The starting design is a 72-residue helical minibinder against a universal stress protein from Gammaproteobacteria.

Target: MLKNILVATDASPASNRAINLAADMAGKYGATLHLLYAVRDMQLPPELRKMAEVEKIAGARSDVLDFVGQKILGDAKTRAMKKCTGAVKTSLEHGDPATVILRYAKRRQIDLIVIGTRGLGQVKSMLMGSVSRKVTNMSQINCLVIR

Starting design: SEEEARQALAREHYRQLVAEADSYTLSPEVKAKVEYLIRIFKAYAGLYDPDDLQVLFNTVLSRMQFLAKRDQ

This is the structural model for those sequences.
Amino acid sequence: MLKNILVATDASPASNRAINLAADMAGKYGATLHLLYAVRDMQLPPELRKMAEVEKIAGARSDVLDFVGQKILGDAKTRAMKKCTGAVKTSLEHGDPATVILRYAKRRQIDLIVIGTRGLGQVKSMLMGSVSRKVTNMSQINCLVIR
Amino acid sequence: SEEEARQALAREHYRQLVAEADSYTLSPEVKAKVEYLIRIFKAYAGLYDPDDLQVLFNTVLSRMQFLAKRDQ
Repeated sequence: MLKNILVATDASPASNRAINLAADMAGKYGATLHLLYAVRDMQLPPELRKMAEVEKIAGARSDVLDFVGQKILGDAKTRAMKKCTGAVKTSLEHGDPATVILRYAKRRQIDLIVIGTRGLGQVKSMLMGSVSRKVTNMSQINCLVIR
Repeated sequence: SEEEARQALAREHYRQLVAEADSYTLSPEVKAKVEYLIRIFKAYAGLYDPDDLQVLFNTVLSRMQFLAKRDQ
């Protein structure tokens, strides 16, 4: 029985399709839907950081990324709640996305991981993105990859 | 090739940012800031791998949306 479904989001079209399907499944199975965003440690252009400081968003690189992640999760939750009437939980975690997803799934007893894969728009062939590839290769939990 | 796929992704992101900007009705000051954000994306897009490029895109897009909302 599916009790806990995890979907990771990065605001891409593939992740949005993954959210829609995961939310629909969670609603139909009476499962708790977990929405996860992994905050990568990366170097933002200094111009973006300076603009965020002027606009009174946090001044540190990680603070800007946290702000964006919370917005992404908020939008994802709104989307999910249109299809899932049950419990919807959000989590913002720091680290390598594949590592974060696998760690969260183990800790929260996730029964199904739903992840989107990145495509090249209208290209007929699609390459599985690095996160979805790593998660499917390393996970002991069933994964559903949304194209 | 892998480099061609990276460039295609960057171009698609750029198109989306321009389309988003065109959807707004903005004061001249805010319009200039939105256009500057798009120029930052274009200047830096070639320096990031696809995963970091997605993060840059999301960051720029979020900032544009924030500025447009405040301009209301």

Binder helix 2 lies along the target's P45, E47, L48 and M51. Helix 3 runs from the target's R40 and M42 past V68 and I72 to I57. The binder's K33 and R70 both form salt bridges with target E55.

All structures and changes in binding described here come from computation, with no laboratory measurement. Each mutant is built on the best design so far, the incumbent, and compared with it.

## Mutant 1: Q54Y

Q54Y raises predicted affinity and becomes the incumbent. In helix 3, the glutamine only grazes target D10 and S12, and the tyrosine finds no stable partner. The binder shifts, bringing its Y48, D51 and L56 against target P45, L120 and L44 respectively, so the benefit may be indirect.

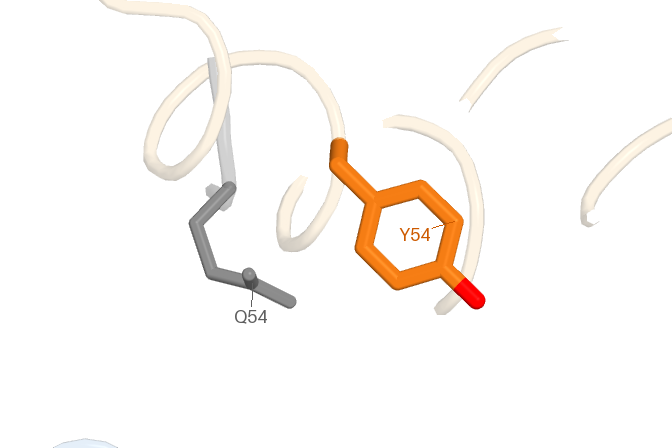
Q54Y with the old binder laid onto the new pose, old side chain gray and new orange; target residues, blue in close-ups, are too distant to appear. These views use one predicted model apiece and draw its polar contacts as dashes; the text follows the consensus of the predictions, so the two can differ.

## Mutant 2: D51W+R63N+L67W

This helix 3 mutant scores far below the incumbent. W51 trades a hydrogen bond to the target's G121 backbone for packing on target D10, R40 and P97. Positions 63 and 67 both lose their hold on target I57 as the pose moves. The three effects cannot be separated.

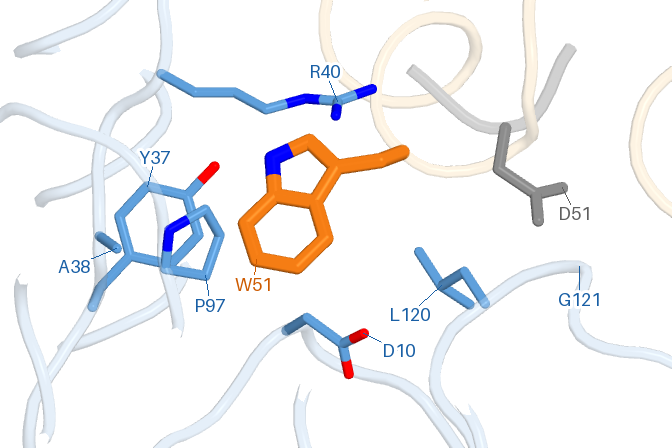
D51W with target residues including D10, R40, P97 and G121.

## Mutant 3: F57Y

With F57Y, predicted affinity falls sharply. The helix 3 phenylalanine rests on target P45 and L48, whereas the tyrosine meets target L120 in a shifted pose. The added hydroxyl may be unwelcome against that nonpolar patch.

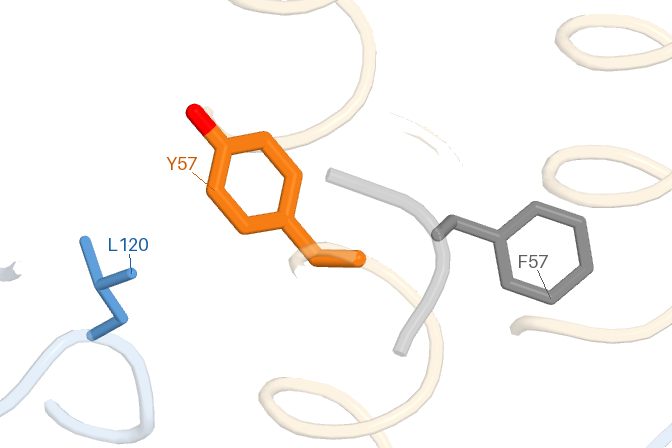
F57Y and target L120, with the old binder laid onto the new pose.

## Mutant 4: Y36R

Y36R is predicted to be neutral and is not kept. Both side chains pack from helix 2 onto target M51, although binder I40 loses target L48. Arginine's aliphatic stem can apparently stand in for the ring.

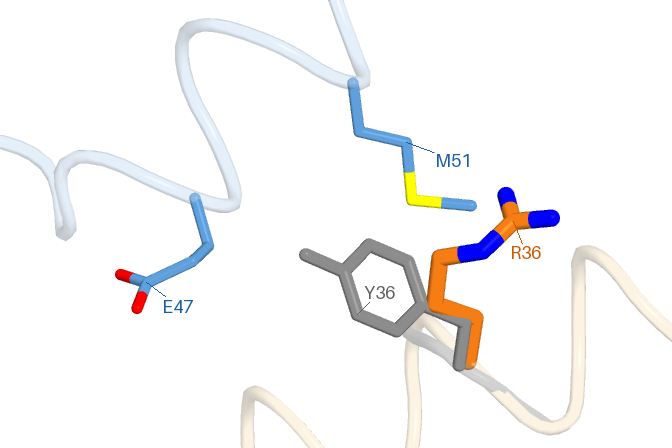
Y36R with target E47 and M51.

## Mutant 5: F57R

F57R comes out far behind in the prediction. Packing on target P45 and L48 disappears, the binder moves, and the arginine merely brushes target L120. Together with F57Y, this suggests that the position tolerates polar groups poorly.

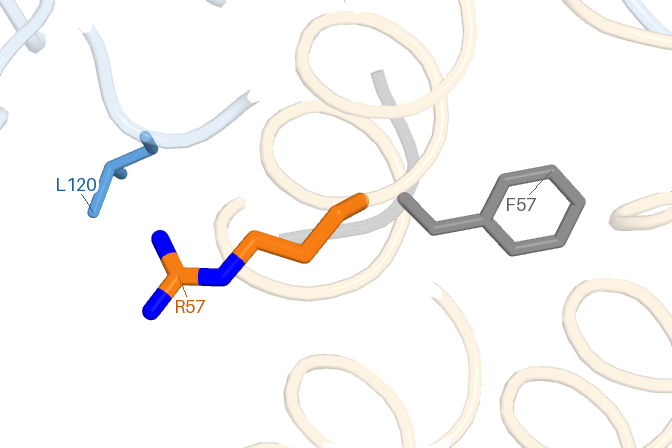
F57R and target L120, with the old binder laid onto the new pose.

## Mutant 6: Y48H+T59S+V60A

The combination is predicted to be strongly deleterious. In the incumbent, loop residue Y48 hydrogen-bonds to the target's Q43 backbone, while T59 and V60 in helix 3 cover target F67, V68, K71, L48 and I57. Shrinking all three plausibly removes too much packing, but the mutant cannot be placed reliably, so its contacts are unknown.

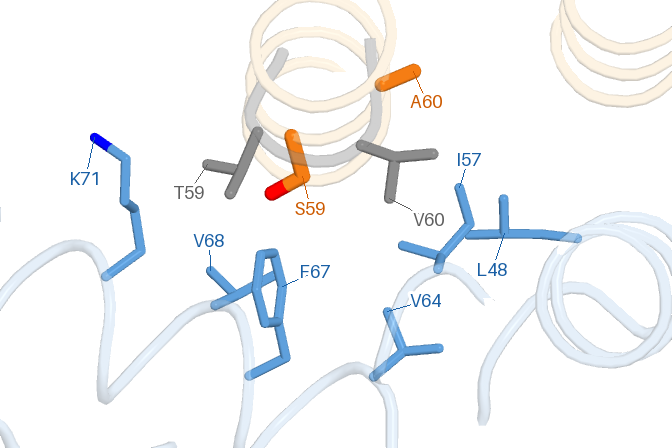
T59S+V60A laid onto the earlier pose, with target residues including L48, I57 and V68.

## Mutant 7: Y44W+R63Q+M64F

Predicted affinity falls with these three swaps. In helix 2, W44 keeps target P45 and P46 but loses the tyrosine's hydrogen bond to target E47. In helix 3, Q63 bonds to the target's L48 backbone instead of I57's, and F64 gives up the methionine's contact with target M51. The pose also shifts, and no single swap can be blamed.

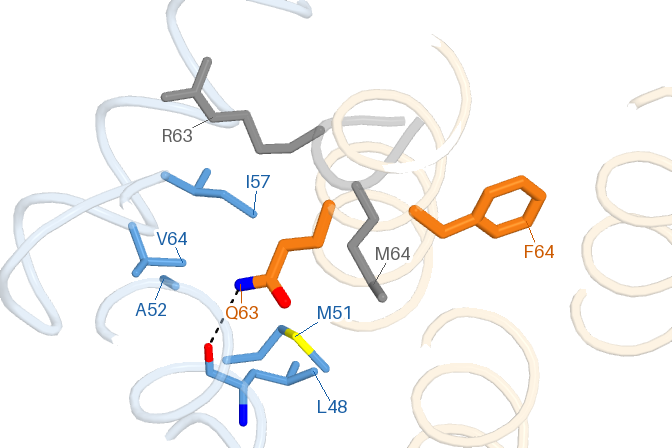
R63Q+M64F with target L48, M51 and I57, the old binder laid onto the new pose.

## Mutant 8: K33W

K33W scores well below the incumbent. The helix 2 lysine pairs with target E55, while the tryptophan makes no lasting contact and the binder shifts. Losing a polar partner for the glutamate is a likely cause, though bulk may contribute.

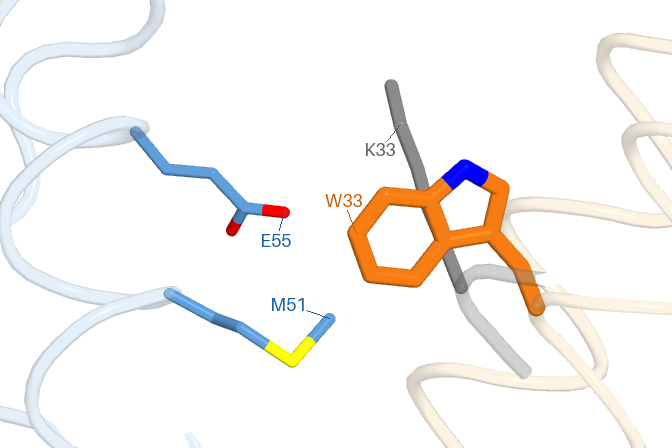
K33W with target M51 and E55.

## Mutant 9: I40A

I40A comes out behind in the prediction. From helix 2, isoleucine reaches target E47 and L48, but alanine reaches only E47. Binder L37 picks up target L48, apparently without making up for the lost nonpolar bulk.

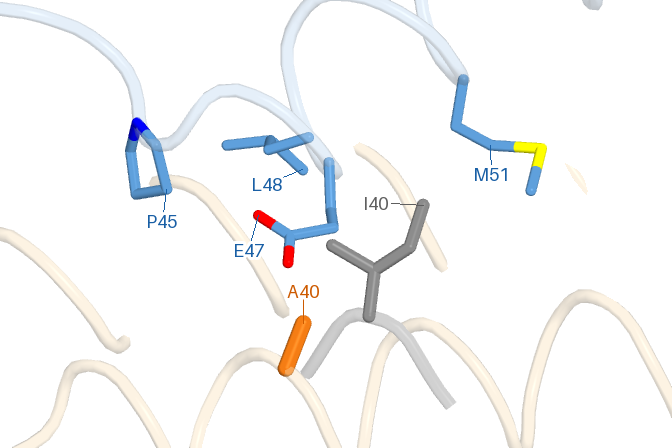
I40A with target P45, E47, L48 and M51.

## Mutant 10: L53Q

Predicted affinity drops steeply with L53Q. The helix 3 leucine makes only glancing contact with target P45, and the glutamine has no steady partner, so direct contacts explain little. The pose changes, perhaps because the leucine supports the binder's own fold.

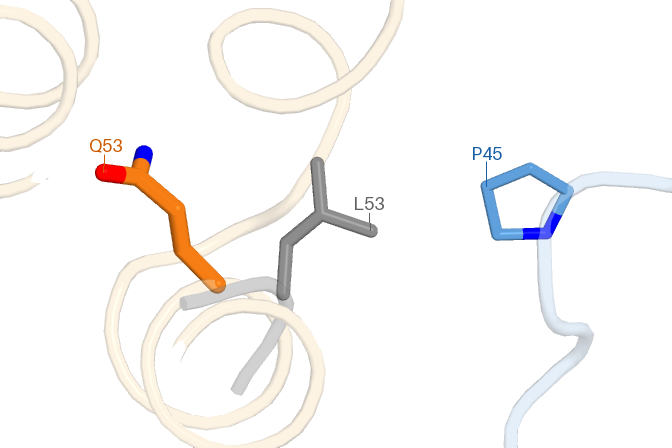
L53Q with target P45.

## Mutant 11: L37S+I40M+V55P

This mutant falls far behind in the prediction. It replaces L37 and I40, which pack from helix 2 on target M51, E47 and L48, and V55, at the fringe of the interface. No dependable pose emerges. Serine removes nonpolar surface and proline could disrupt helix 3, but neither is tested alone.

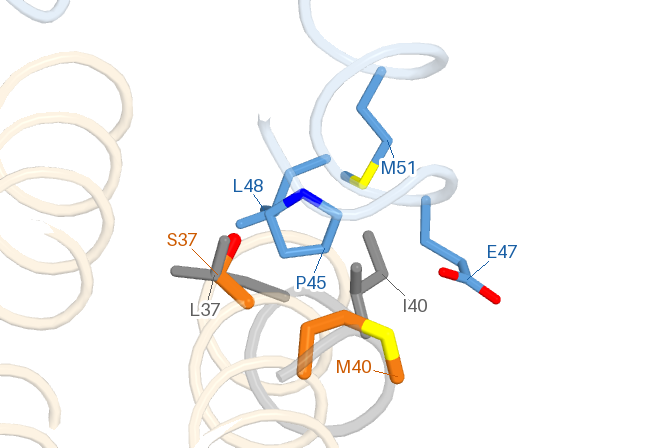
L37S+I40M with target P45, E47, L48 and M51.

## Mutant 12: R63M

R63M is predicted to be beneficial and becomes the incumbent. The helix 3 arginine packs on target I57 and F67 and hydrogen-bonds to the I57 backbone. In a shifted pose, methionine settles among target L48, M51, A52 and I57. A flexible, uncharged chain seems to suit this hydrophobic pocket enough to outweigh the lost bond.

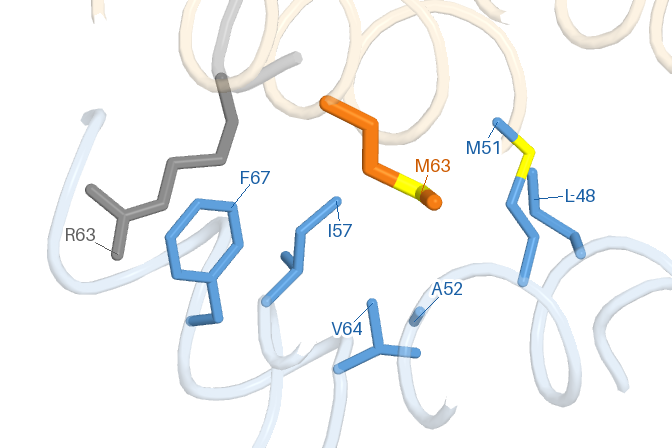
R63M with target residues including L48, M51, A52 and I57.

## Mutant 13: K33N+L37F+Y54W

The mutant scores above the incumbent, and all three swaps are kept. N33 replaces the salt bridge to target E55 with a hydrogen bond, and F37 covers target L48 as well as M51. Y54, which in the incumbent now bonds to the target's D10 and S12 backbone, gives way to a tryptophan that keeps the D10 bond and packs on target A11, S12 and L120. Broader aromatic packing may help, but the credit belongs to the set.

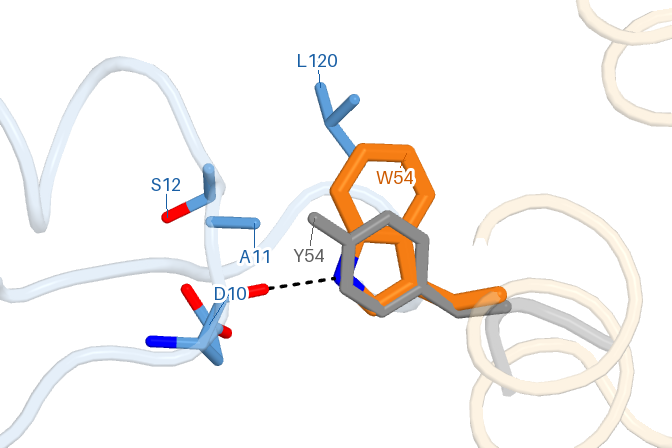
Y54W with target D10, A11, S12 and L120.

## Mutant 14: R70V

R70V lowers predicted affinity. Near the end of helix 3, arginine holds target E55 through both a salt bridge and a backbone hydrogen bond. The short, nonpolar valine can form neither, which probably accounts for the loss.

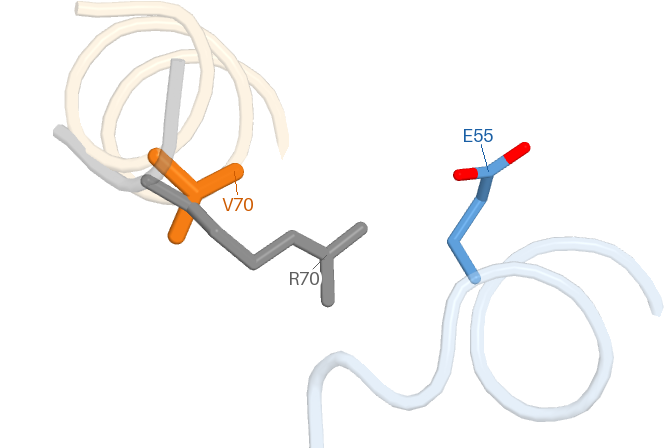
R70V with target E55.

## Mutant 15: S62R

S62R scores level with the incumbent and is set aside. Like the helix 3 serine, arginine packs on target K71, and it adds a salt bridge to target D75. Binder Q65, however, loses its hydrogen bond to K71, so gain and loss may cancel.

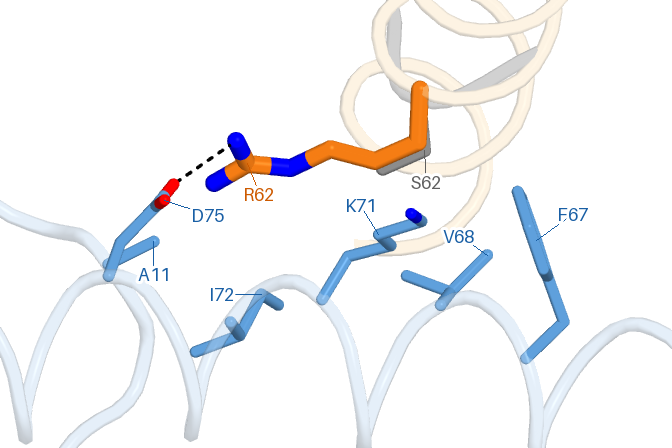
S62R with target residues including K71 and D75.

## Mutant 16: S62A

Predicted affinity is essentially unchanged by S62A, and the serine stays. Alanine keeps the contact with target K71 and adds target F67, suggesting that the hydroxyl contributes little.

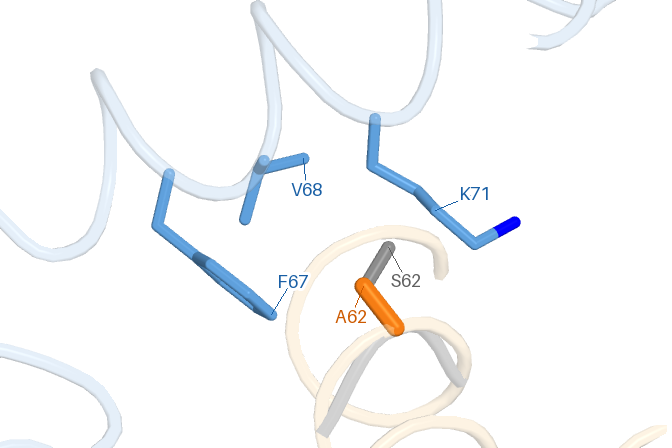
S62A with target F67, V68 and K71.

## Mutant 17: M63W

M63W is predicted to be highly deleterious. Tryptophan spreads further across the pocket, reaching target L44, V64 and F67, but it loses target M51, and binder T59 and V60 both let go of target L48. The rigid ring may be too large to fit without displacing its neighbors.

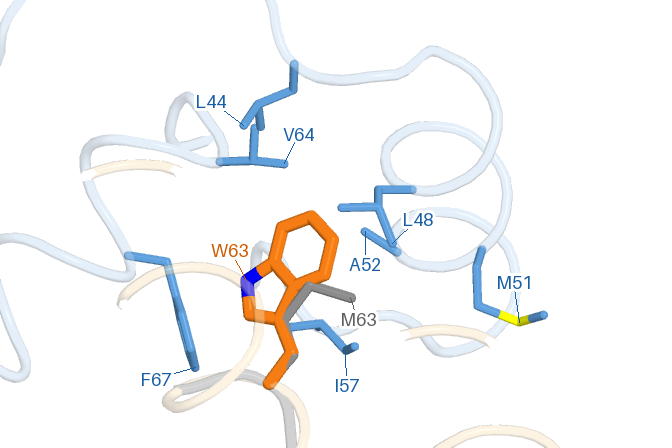
M63W with target residues including L44, L48, V64 and F67.

## Mutant 18: I40V+P50M+M63Q

These swaps put the mutant far behind in the prediction. V40 retains the isoleucine's partners, and M50, early in helix 3, touches target Q122 instead of G121. Q63 bonds to the target's L48 backbone but stops packing on L48, M51 and A52. A polar amide in this pocket is a plausible cause, though it is not isolated.

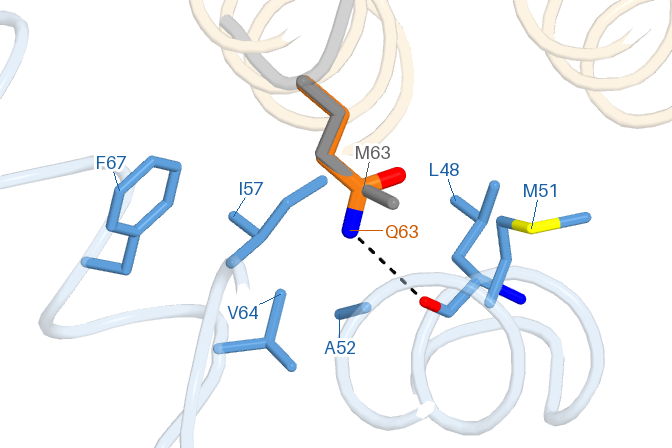
M63Q with target residues including L48, M51, A52 and I57.

## The resulting design

The best design is mutant 13, which differs from the start by K33N+L37F+Q54W+R63M. Its predicted affinity is far above the starting design's, and its interface is modelled with confidence.

Final design: SEEEARQALAREHYRQLVAEADSYTLSPEVKANVEYFIRIFKAYAGLYDPDDLWVLFNTVLSMMQFLAKRDQ

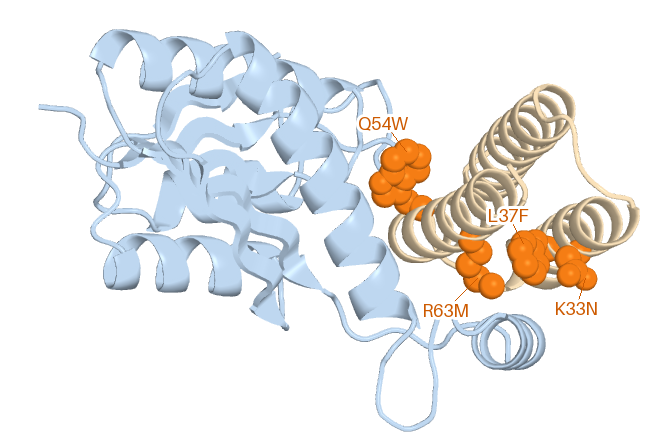
The final complex, target pale blue and binder pale orange, with side chains that differ from the start as orange spheres.

## What this target wants

The predictions favor nonpolar packing on the target's P45, L48, M51, A52 and I57. Methionine at binder position 63 fits this surface better than arginine or tryptophan, and position 40 does better with isoleucine than alanine. The best design also has aromatic F37 on target L48 and M51, and W54 beside target D10 to S12, although these arrive together with N33.

Around this core, the predictions favor polar partners for target E55: arginine at binder position 70, and lysine or asparagine at 33. Binder Y44, Y48, T59 and V60 contribute contacts and appear worth keeping, though they are changed only in combinations. Positions 36 and 62 accept the alternatives tried.

The changes to avoid, by these predictions, are nonpolar replacements facing target E55, excess bulk at binder position 63, and polar replacements for L53 or F57, even though neither is a steady contact in the final interface. Proline within helix 3 and shrinking several packing residues at once are also suspect.